Nanobody substitutions against a bacterial GntR family transcriptional regulator

The target, a bacterial GntR family transcriptional regulator: MLLNISHVDGVPIYFQIAREIKHSIAVGSLRPGEQLPSVREIAAQITVNPNTVAKAYRELEAEGIVETRRGTGTFVSEQRVAISREERAQMVGKLIDRALDEANHLRMDKSELKRLFLERIRAFKRESEENREAGK

The starting nanobody binder, numbered sequentially along its chain: QVQLQESGGGLVQPGGSLRLSCAASGTRPGFFLMGWYRQAPGKERELVASIFSTGLTNYAESVEGRFTISRDNVKNTLYLQMNSLKPEDTAMYYCRDTLSGSWGQGTQVTVSS

Predicted structure:
């Protein structure tokens, strides 16, 4: 299921834009020191008021995630950006909610879901655990 | 340097369907914001649909409910499923990567009886 940009679930549009940028930084689509697209360009491409995108950029700057260089633009912070534990949980939680919505449509019960998620978690392999084993 | 190659255009009757593809190469991991645009003869290029890396989408009012934008992160490919096509959908369709500002060369869609 694809979501349109709107006040879906009562979440303000500027918050959704900020979350998209944080996600892109987390997965490496936006790199430290890289220039973000202009406020006007994003606003045009997602059909929202430029002030809404500007608000998202200001919120990200207040969190230290981006920085504005006067006369040049807005850039991903060069410092290591720490997306909070709560925000990471929300990002992953949104994906889990989509999976649970589909499971509900397929009439899966909770014991089936628990078993499925545990299987997926067991298969999950984190890079840090692999590196620790190799570096002993 | 991002390279974009559109395909899937063609001639179709009103009410028909087409699926456009945009293969991206030379990209970094994942897209940030990509979109489909179109330009009819004598008109300015206009936004059709856009999609963020997470799958959050936006559609022009004229195509909402008929067109679906999607992406395949493994193939690094952007799609536009166009259903219930009308003669006014006739245009050259372009994909765009917002970060690089790159455009594809376009693929022609013609809807006529």
């Amino acid at each position: 299921m694809l979501l349109n940009i709107s006040h879906v679930d009562g979440v303000p549009i500027y918050f959704q834009i900020a979350r998209e940028i944080k996600h892109s930084i987390a997965v490496g689509s936006l790199r430290p020191g890289e220039q973000l697209p202009s406020v006007r360009e994003i606003a045009a491409q997602i059909t929202v008021n430029p002030n809404t995108v500007a608000k998202a950029y200001r919120e990200l700057e207040a969190e230290g995630i981006v920085e504005t260089r006067r006369g040049t633009g807005t850039f991903v912070s060069e410092q290591r950006v720490a997306i909070s534990r709560e925000e990471r949980a929300q990002m992953v939680g949104k994906l889990i909610d989509r999976a649970l919505d589909e499971a509900n449509h397929l009439r899966m019960d909770k014991s089936e879901l628990k078993r499925l998620f545990l299987e997926r978690i067991r298969a999950f392999k984190r890079e840090s655990e692999e590196n620790r084993e190799a570096g002993k | 340097q991002v390279q974009l190659q559109e395909s899937g255009g063609g001639l179709v009757q009103p009410g028909g369907s087409l699926r456009l593809s945009c293969a991206a190469s030379g990209t970094r991991p994942g897209f940030f914001l990509m979109g489909w645009y179109r330009q009819a003869p004598g008109k300015e290029r206009e936004l059709v649909a856009s999609i963020f890396s997470t799958g959050l989408t936006n559609y022009a009012e004229s195509v909402e409910g008929r067109f679906t934008i999607s992406r395949d992160n493994v193939k690094n490919t952007l799609y536009l499923q166009m259903n219930s096509l009308k003669p006014e959908d006739t245009a050259m369709y372009y994909c765009r990567d917002t970060l690089s500002g790159s455009w594809g060369q376009g693929t022609q869609v013609t809807v006529s009886s």

All structures and binding outcomes here are computed predictions, not measurements.

Binder Thr54 hydrogen-bonds to target Glu20, Gly55 grazes target Leu2 and Leu3, and Thr57 pairs backbones with target Leu3 and Ile5. Would p.Thr54Arg, p.Gly55Phe and p.Thr57Trp be worth adopting? No, predicted binding declines, so the starting design remains the parent. The binder shifts: Phe55 meets target Val8 and Trp57 rests on target Ile5, but Arg54 has no stable partner. The lost hydrogen bonds probably outweigh the new packing.

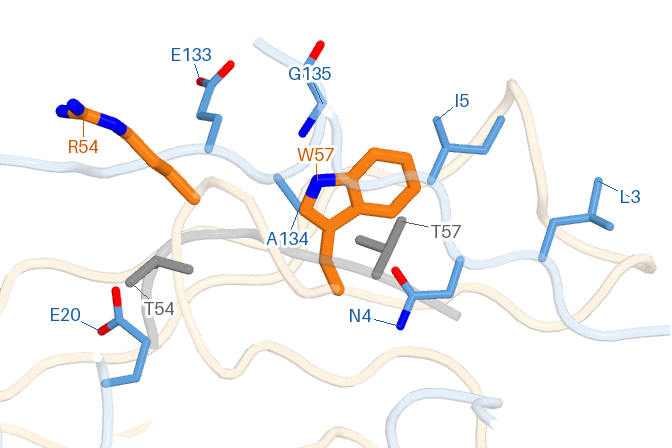
Substitutions p.Thr57Trp and p.Thr54Arg with target Leu3, Ile5 and Glu20, showing old side chains in gray, new ones in orange and target residues in blue. In every panel, a dashed line is a polar contact in that particular model; the text counts only contacts that most of the models share.

Binder Gly30 brushes target Ser29, Thr54 contacts target Glu20 and His23, and Leu99 lies against target Leu30 and Pro37. Keep or toss p.Gly30Asn, p.Thr54Ser and p.Leu99Met? Keep; predicted binding improves, and this mutant becomes the parent. Asn30 packs against target Ser29, Ser54 retains the hydrogen bond to target Glu20, and Met99 covers the same nonpolar patch. A closer fit may help, though no single substitution can be credited.

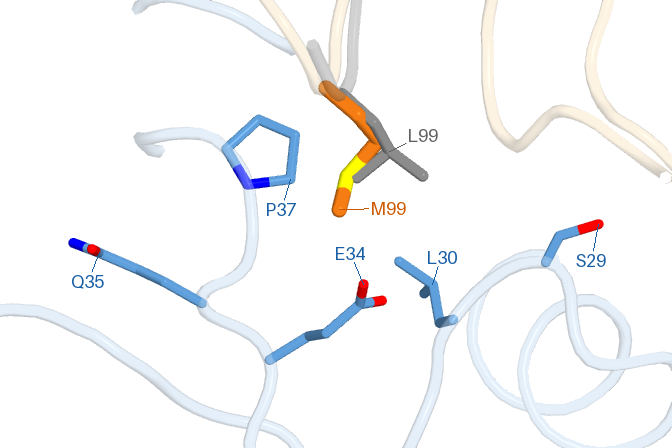
Substitution p.Leu99Met with target Leu30 and Pro37.

Binder Pro29 has no lasting contact, Gly35 skims target Gln45, and Ser50 hydrogen-bonds to that residue's backbone. Do p.Pro29Met, p.Gly35Gln and p.Ser50His favor or disfavor complex formation? They strongly disfavor it in the prediction and are dropped. No reliable binding arrangement emerges, perhaps because larger side chains crowd target Gln45.

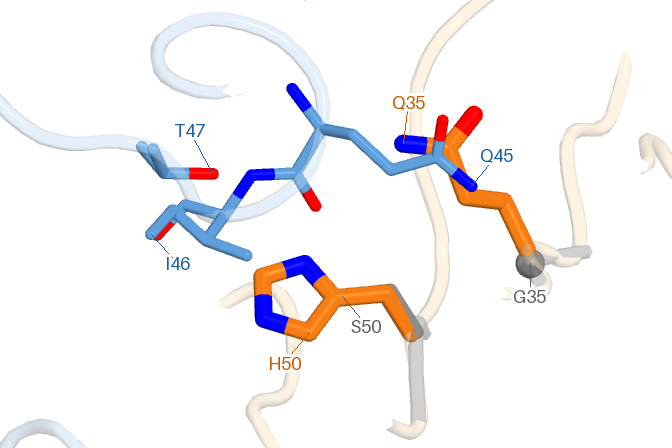
Substitutions p.Ser50His and p.Gly35Gln, overlaid on the parent's pose, with target Gln45 and Ile46.

Binder Leu33 rests on target Gln45 and Ile46, Ser54 bonds to target Glu20, and Gly55 grazes target Leu3. Is the mutant with p.Leu33Met, p.Ser54Thr and p.Gly55Ser stronger or weaker than the parent? It is predicted to be much weaker, so the parent stays. Met33 touches target Pro37, Ile42 and Gln45, while Thr54 and Ser55 both hydrogen-bond to target Glu20. Binder Phe32 and Leu56 lose some packing, but the contacts do not readily explain so large a drop.

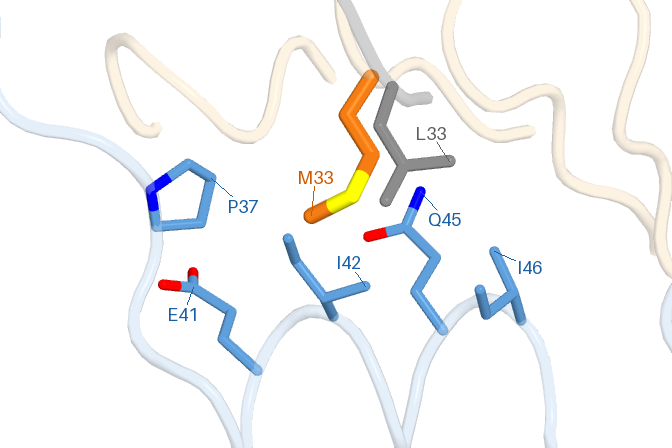
Substitution p.Leu33Met with target Pro37, Ile42 and Gln45.

Binder Phe32 nestles among target Ile21, Ser24, Leu30, Pro37 and Ile42, while Asn30 meets target Ser29 and Ser54 bonds to target Glu20. Would p.Asn30Ser, p.Phe32Lys and p.Ser54Gly be worth keeping? No, computed binding declines sharply. The binder cannot be placed with confidence, plausibly because burying a charged lysine in that largely hydrophobic pocket is costly.

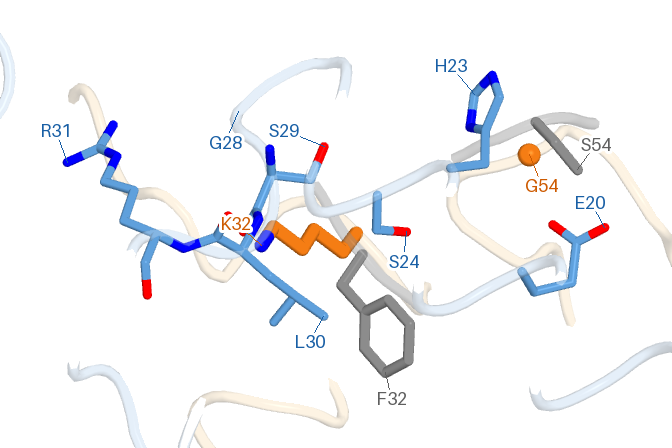
Substitutions p.Phe32Lys and p.Ser54Gly, overlaid on the parent's pose, with target Glu20, Ser24 and Leu30.

Binder Asn30 touches target Ser29, while Ser53 and Ser54 hydrogen-bond to target Ser24 and Glu20, respectively. Keep or toss p.Asn30Ile, p.Ser53Ile and p.Ser54Thr? Toss; modeled binding worsens. The Ile30 backbone bonds to target Ser29 and Thr54 holds target Glu20, but Ile53 only skims the surface. Losing the hydroxyl at 53 may matter, as may binder Phe32 slipping off target Pro37 and Ile42.

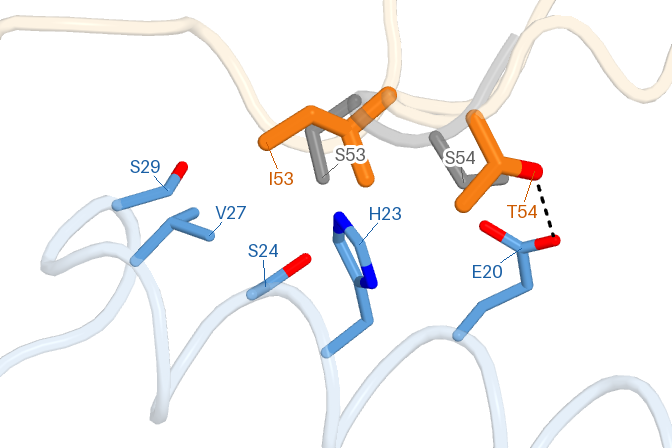
Substitutions p.Ser54Thr and p.Ser53Ile with target Glu20, His23 and Ser24.

Binder Met34 grazes target Gln45, Leu56 lies across target Leu3, Asn4, Ile5 and Glu20, and Thr57 pairs with the target backbone. Is the complex favored or disfavored by p.Met34Asn, p.Leu56Asn and p.Thr57Glu? It is predicted to be heavily disfavored, and the parent stands. The docking is uncertain; polar asparagine may be a poor replacement for leucine against nonpolar neighbors.

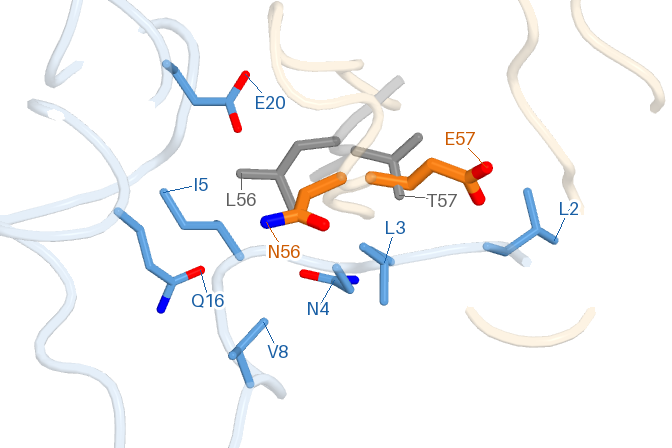
Substitutions p.Leu56Asn and p.Thr57Glu, overlaid on the parent's pose, with target Leu3, Asn4 and Ile5.

Binder Asn30 meets target Ser29, Leu33 touches target Gln45 and Ile46, and Ser53 bonds to target Ser24. Do p.Asn30Phe, p.Leu33Met and p.Ser53Met make a stronger or weaker binder? Weaker, by prediction, so they are discarded. Phe30 and Met53 both reach target Val27, while Met33 keeps only target Gln45. The added packing apparently fails to repay the lost hydrogen bond at 53 and lost contacts with target Ile42 and Ile46.

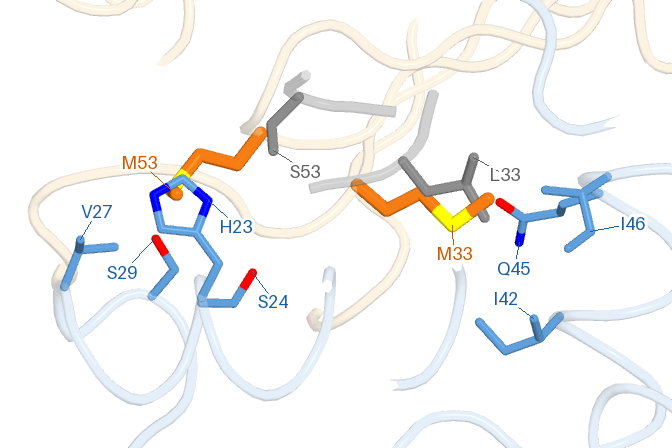
Substitutions p.Ser53Met and p.Leu33Met with target His23, Val27 and Gln45.

Binder Phe31 brushes target Ser29, Phe32 fills the hydrophobic pocket, and Leu56 lies along the target's N-terminal segment. Would p.Phe31Tyr, p.Phe32Tyr and p.Leu56Tyr be worth adopting? No, expected binding falls steeply. No dependable complex results. A buried hydroxyl at 32 or extra bulk at 56 could be responsible.

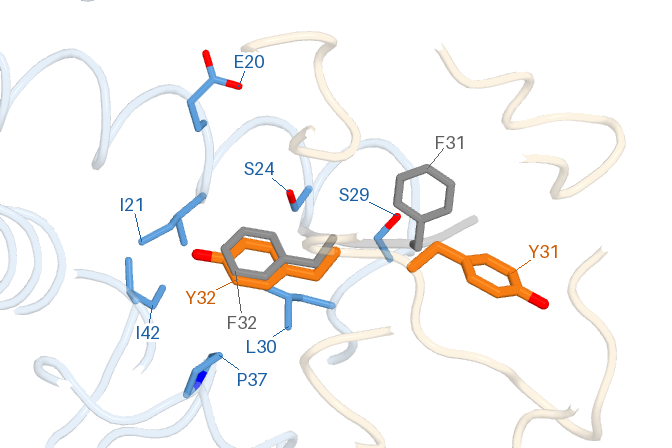
Substitutions p.Phe32Tyr and p.Phe31Tyr with target Ile21, Ser29, Leu30 and Ile42.

Binder Phe31 and Tyr59 lightly touch target Ser29 and Asn4, respectively, and Ser53 bonds to target Ser24. Keep or toss p.Phe31Leu, p.Ser53Thr and p.Tyr59His? Keep; computed binding improves, making this mutant the parent. Leu31 has no steady partner, but Thr53 packs against and hydrogen-bonds to target Ser29. Binder His59 and Glu64 both bond to target Asn4. These polar contacts plausibly contribute, although their effects cannot be separated.

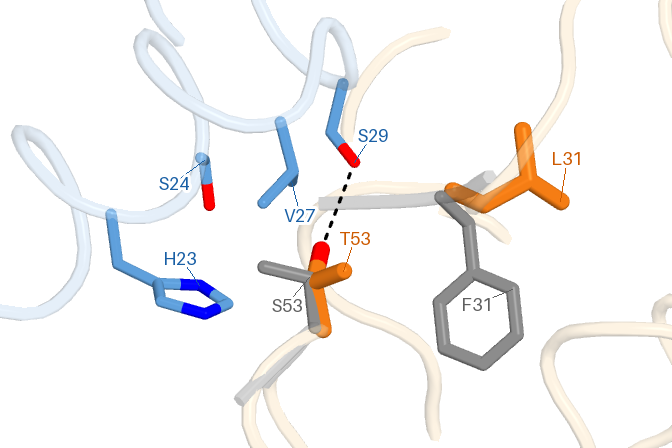
Substitutions p.Ser53Thr and p.Phe31Leu with target Ser24 and Ser29.

Binder Arg28 forms a salt bridge with target Glu34, Phe52 spans target Glu20 and Ile46, and Leu56 covers target Leu3 through Ile5. Do p.Arg28Lys, p.Phe52Leu and p.Leu56Ile favor or disfavor binding? They greatly disfavor it in the model and are dropped. The binder's placement is unresolved. Charge and hydrophobic character are conserved, which suggests that side-chain shape matters.

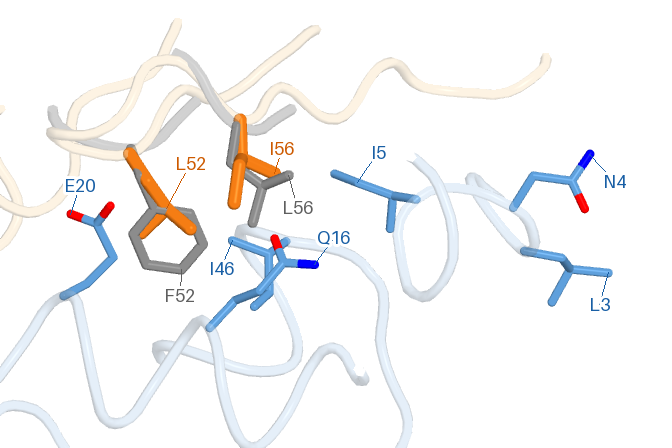
Substitutions p.Leu56Ile and p.Phe52Leu with target Ile5, Glu20 and Ile46.

Binder Ser50 and Thr53 hydrogen-bond to target Gln45 and Ser29, respectively, and Phe52 rests on target Glu20 and Ile46. Is the mutant with p.Ser50His, p.Phe52Val and p.Thr53Val stronger or weaker? Far weaker in the prediction, leaving the parent in place. It settles into no convincing orientation, possibly because it gives up both hydroxyls and an aromatic ring.

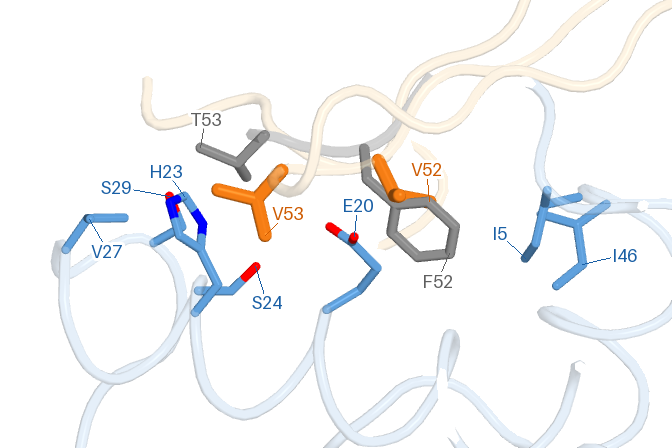
Substitutions p.Thr53Val and p.Phe52Val, overlaid on the parent's pose, with target Glu20, Ser29 and Ile46.

Binder Pro29 skims target Ser29 and Arg31, Thr57 holds target Leu2 through Ile5, and Asn58 touches target Ile46 and bonds to target Thr47. Would p.Pro29Gln, p.Thr57Ser and p.Asn58Leu be worth keeping? No, predicted binding declines severely. Gln29 and Ser57 make no lasting contact, while Leu58 packs against target Ile5 and Ile46 without the hydrogen bond. Threonine's branched shape may support backbone pairing in a way that serine does not.

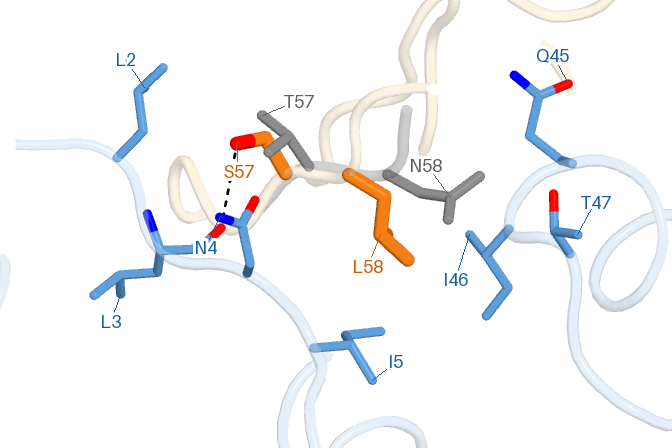
Substitutions p.Asn58Leu and p.Thr57Ser with target Leu3, Ile5, Ile46 and Thr47.

Binder Leu33 contacts target Gln45 and Ile46, Leu56 lines the target's N-terminal segment, and Met99 covers target Leu30 and Pro37. Keep or toss p.Leu33Tyr, p.Leu56Asn and p.Met99Lys? Toss; modeled binding is far worse. No trustworthy arrangement appears, perhaps because polar or charged groups now face largely nonpolar patches.

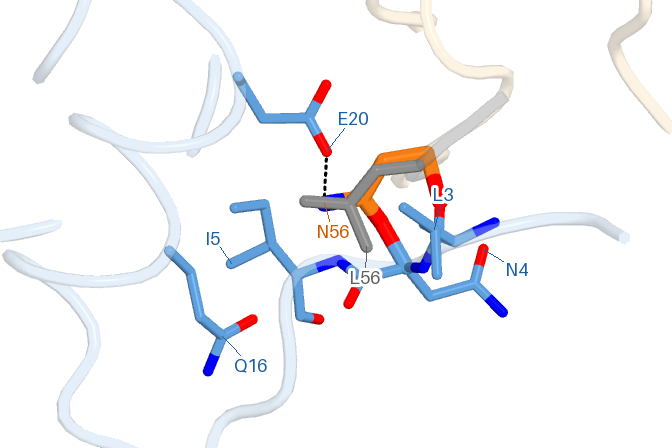
Substitution p.Leu56Asn with target Leu3, Ile5 and Glu20.

Binder Phe52, Ser54 and Leu56 all contact target Glu20. Is complex formation favored or disfavored by p.Phe52Tyr, p.Ser54Tyr and p.Leu56Ile? Strongly disfavored, as computed, so the parent stays. The bound geometry is uncertain, but a ring at 54 may crowd the target helix, and isoleucine's branching may fit poorly at 56.

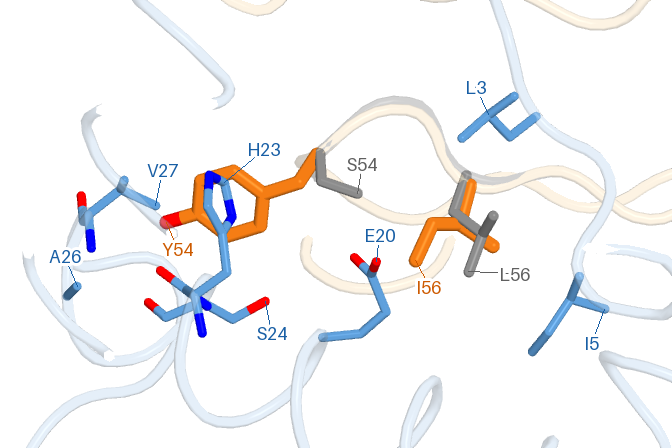
Substitutions p.Ser54Tyr and p.Leu56Ile, overlaid on the parent's pose, with target Ile5, Glu20 and His23.

Binder Arg28 pairs with target Glu34, Ser50 bonds to the backbone of target Gln45, and Leu56 covers target Leu3 through Ile5. Do p.Arg28Tyr, p.Ser50Glu and p.Leu56Phe give a stronger or weaker binder? A much weaker one is predicted, and they are discarded. No clear binding mode emerges. Removing the salt bridge's positive charge and enlarging two closely packed residues could each hurt.

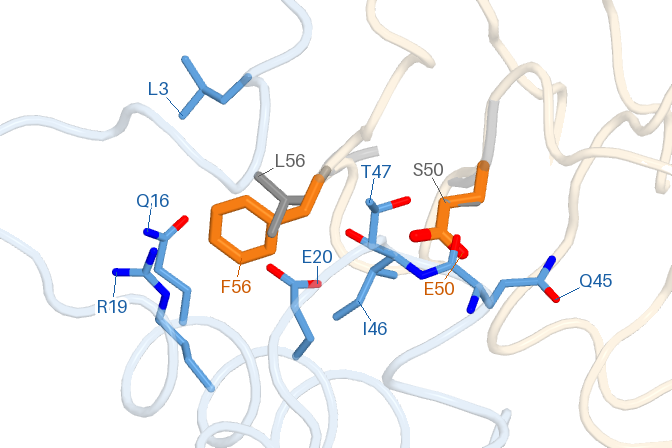
Substitutions p.Leu56Phe and p.Ser50Glu, overlaid on the parent's pose, with target Leu3, Glu20 and Gln45.

Binder Ser50, Thr57 and Asn58 hydrogen-bond to the target's Gln45, N-terminal segment and Thr47, respectively. Would p.Ser50Pro, p.Thr57Asn and p.Asn58Leu be worth adopting? No, expected binding drops greatly. The model offers no reliable placement. Proline and leucine side chains cannot hydrogen-bond, and proline may also distort the binder's strand.

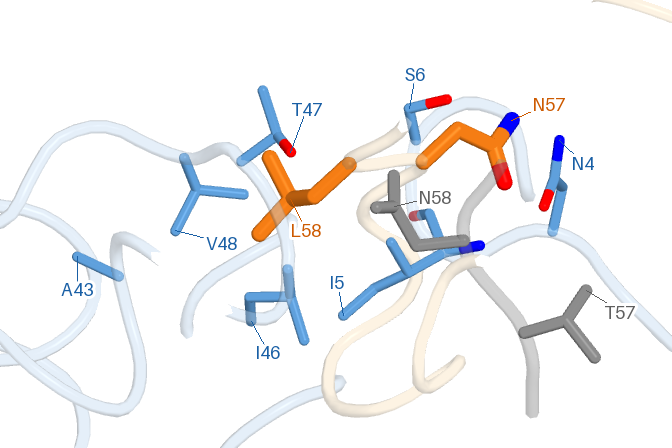
Substitutions p.Asn58Leu and p.Thr57Asn, overlaid on the parent's pose, with target Asn4, Ile5 and Thr47.

The best design carries p.Gly30Asn, p.Phe31Leu, p.Ser53Thr, p.Thr54Ser, p.Tyr59His and p.Leu99Met. Its interface is modeled with confidence, and it is predicted to bind far better than the starting design.

Its sequence is: QVQLQESGGGLVQPGGSLRLSCAASGTRPNLFLMGWYRQAPGKERELVASIFTSGLTNHAESVEGRFTISRDNVKNTLYLQMNSLKPEDTAMYYCRDTMSGSWGQGTQVTVSS

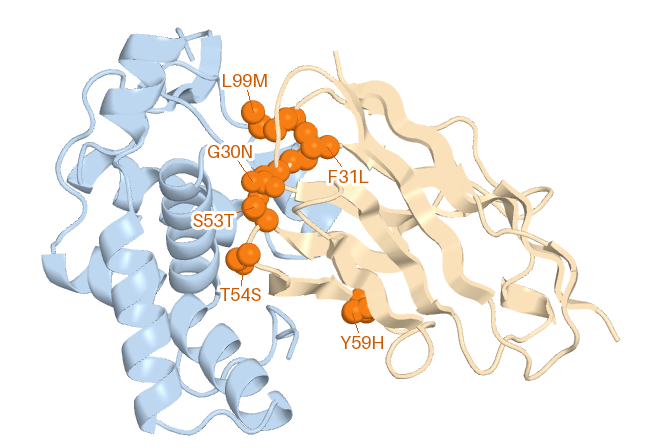
The whole final complex, with the target pale blue, the binder pale orange and side chains that differ from the start as orange spheres.

Against this target, the predictions favor a closely fitted hydrophobic center. Binder Phe32 occupies the pocket around target Ile21, Leu30, Pro37 and Ile42, with Met99 alongside. Binder Leu33 and Phe52 cover target Ile46, while Leu56 packs along the target's N-terminal segment and Thr57 pairs with its backbone.

Around that center, they favor small hydroxyl side chains at binder positions 50, 53 and 54, facing target Gln45, Ser29 and Glu20. Polar binder Asn30, Asn58 and His59 meet target Ser29, Thr47 and Asn4, and binder Arg28 and Arg96 supply positive charges for target Glu34 and Glu41.

The predictions argue against bulk at binder positions 50, 53 and 54, against charge or polarity at 32, and against replacing Phe52, Leu56 or Thr57, even with close relatives. Because every mutant combines substitutions, these preferences for single positions remain inferences.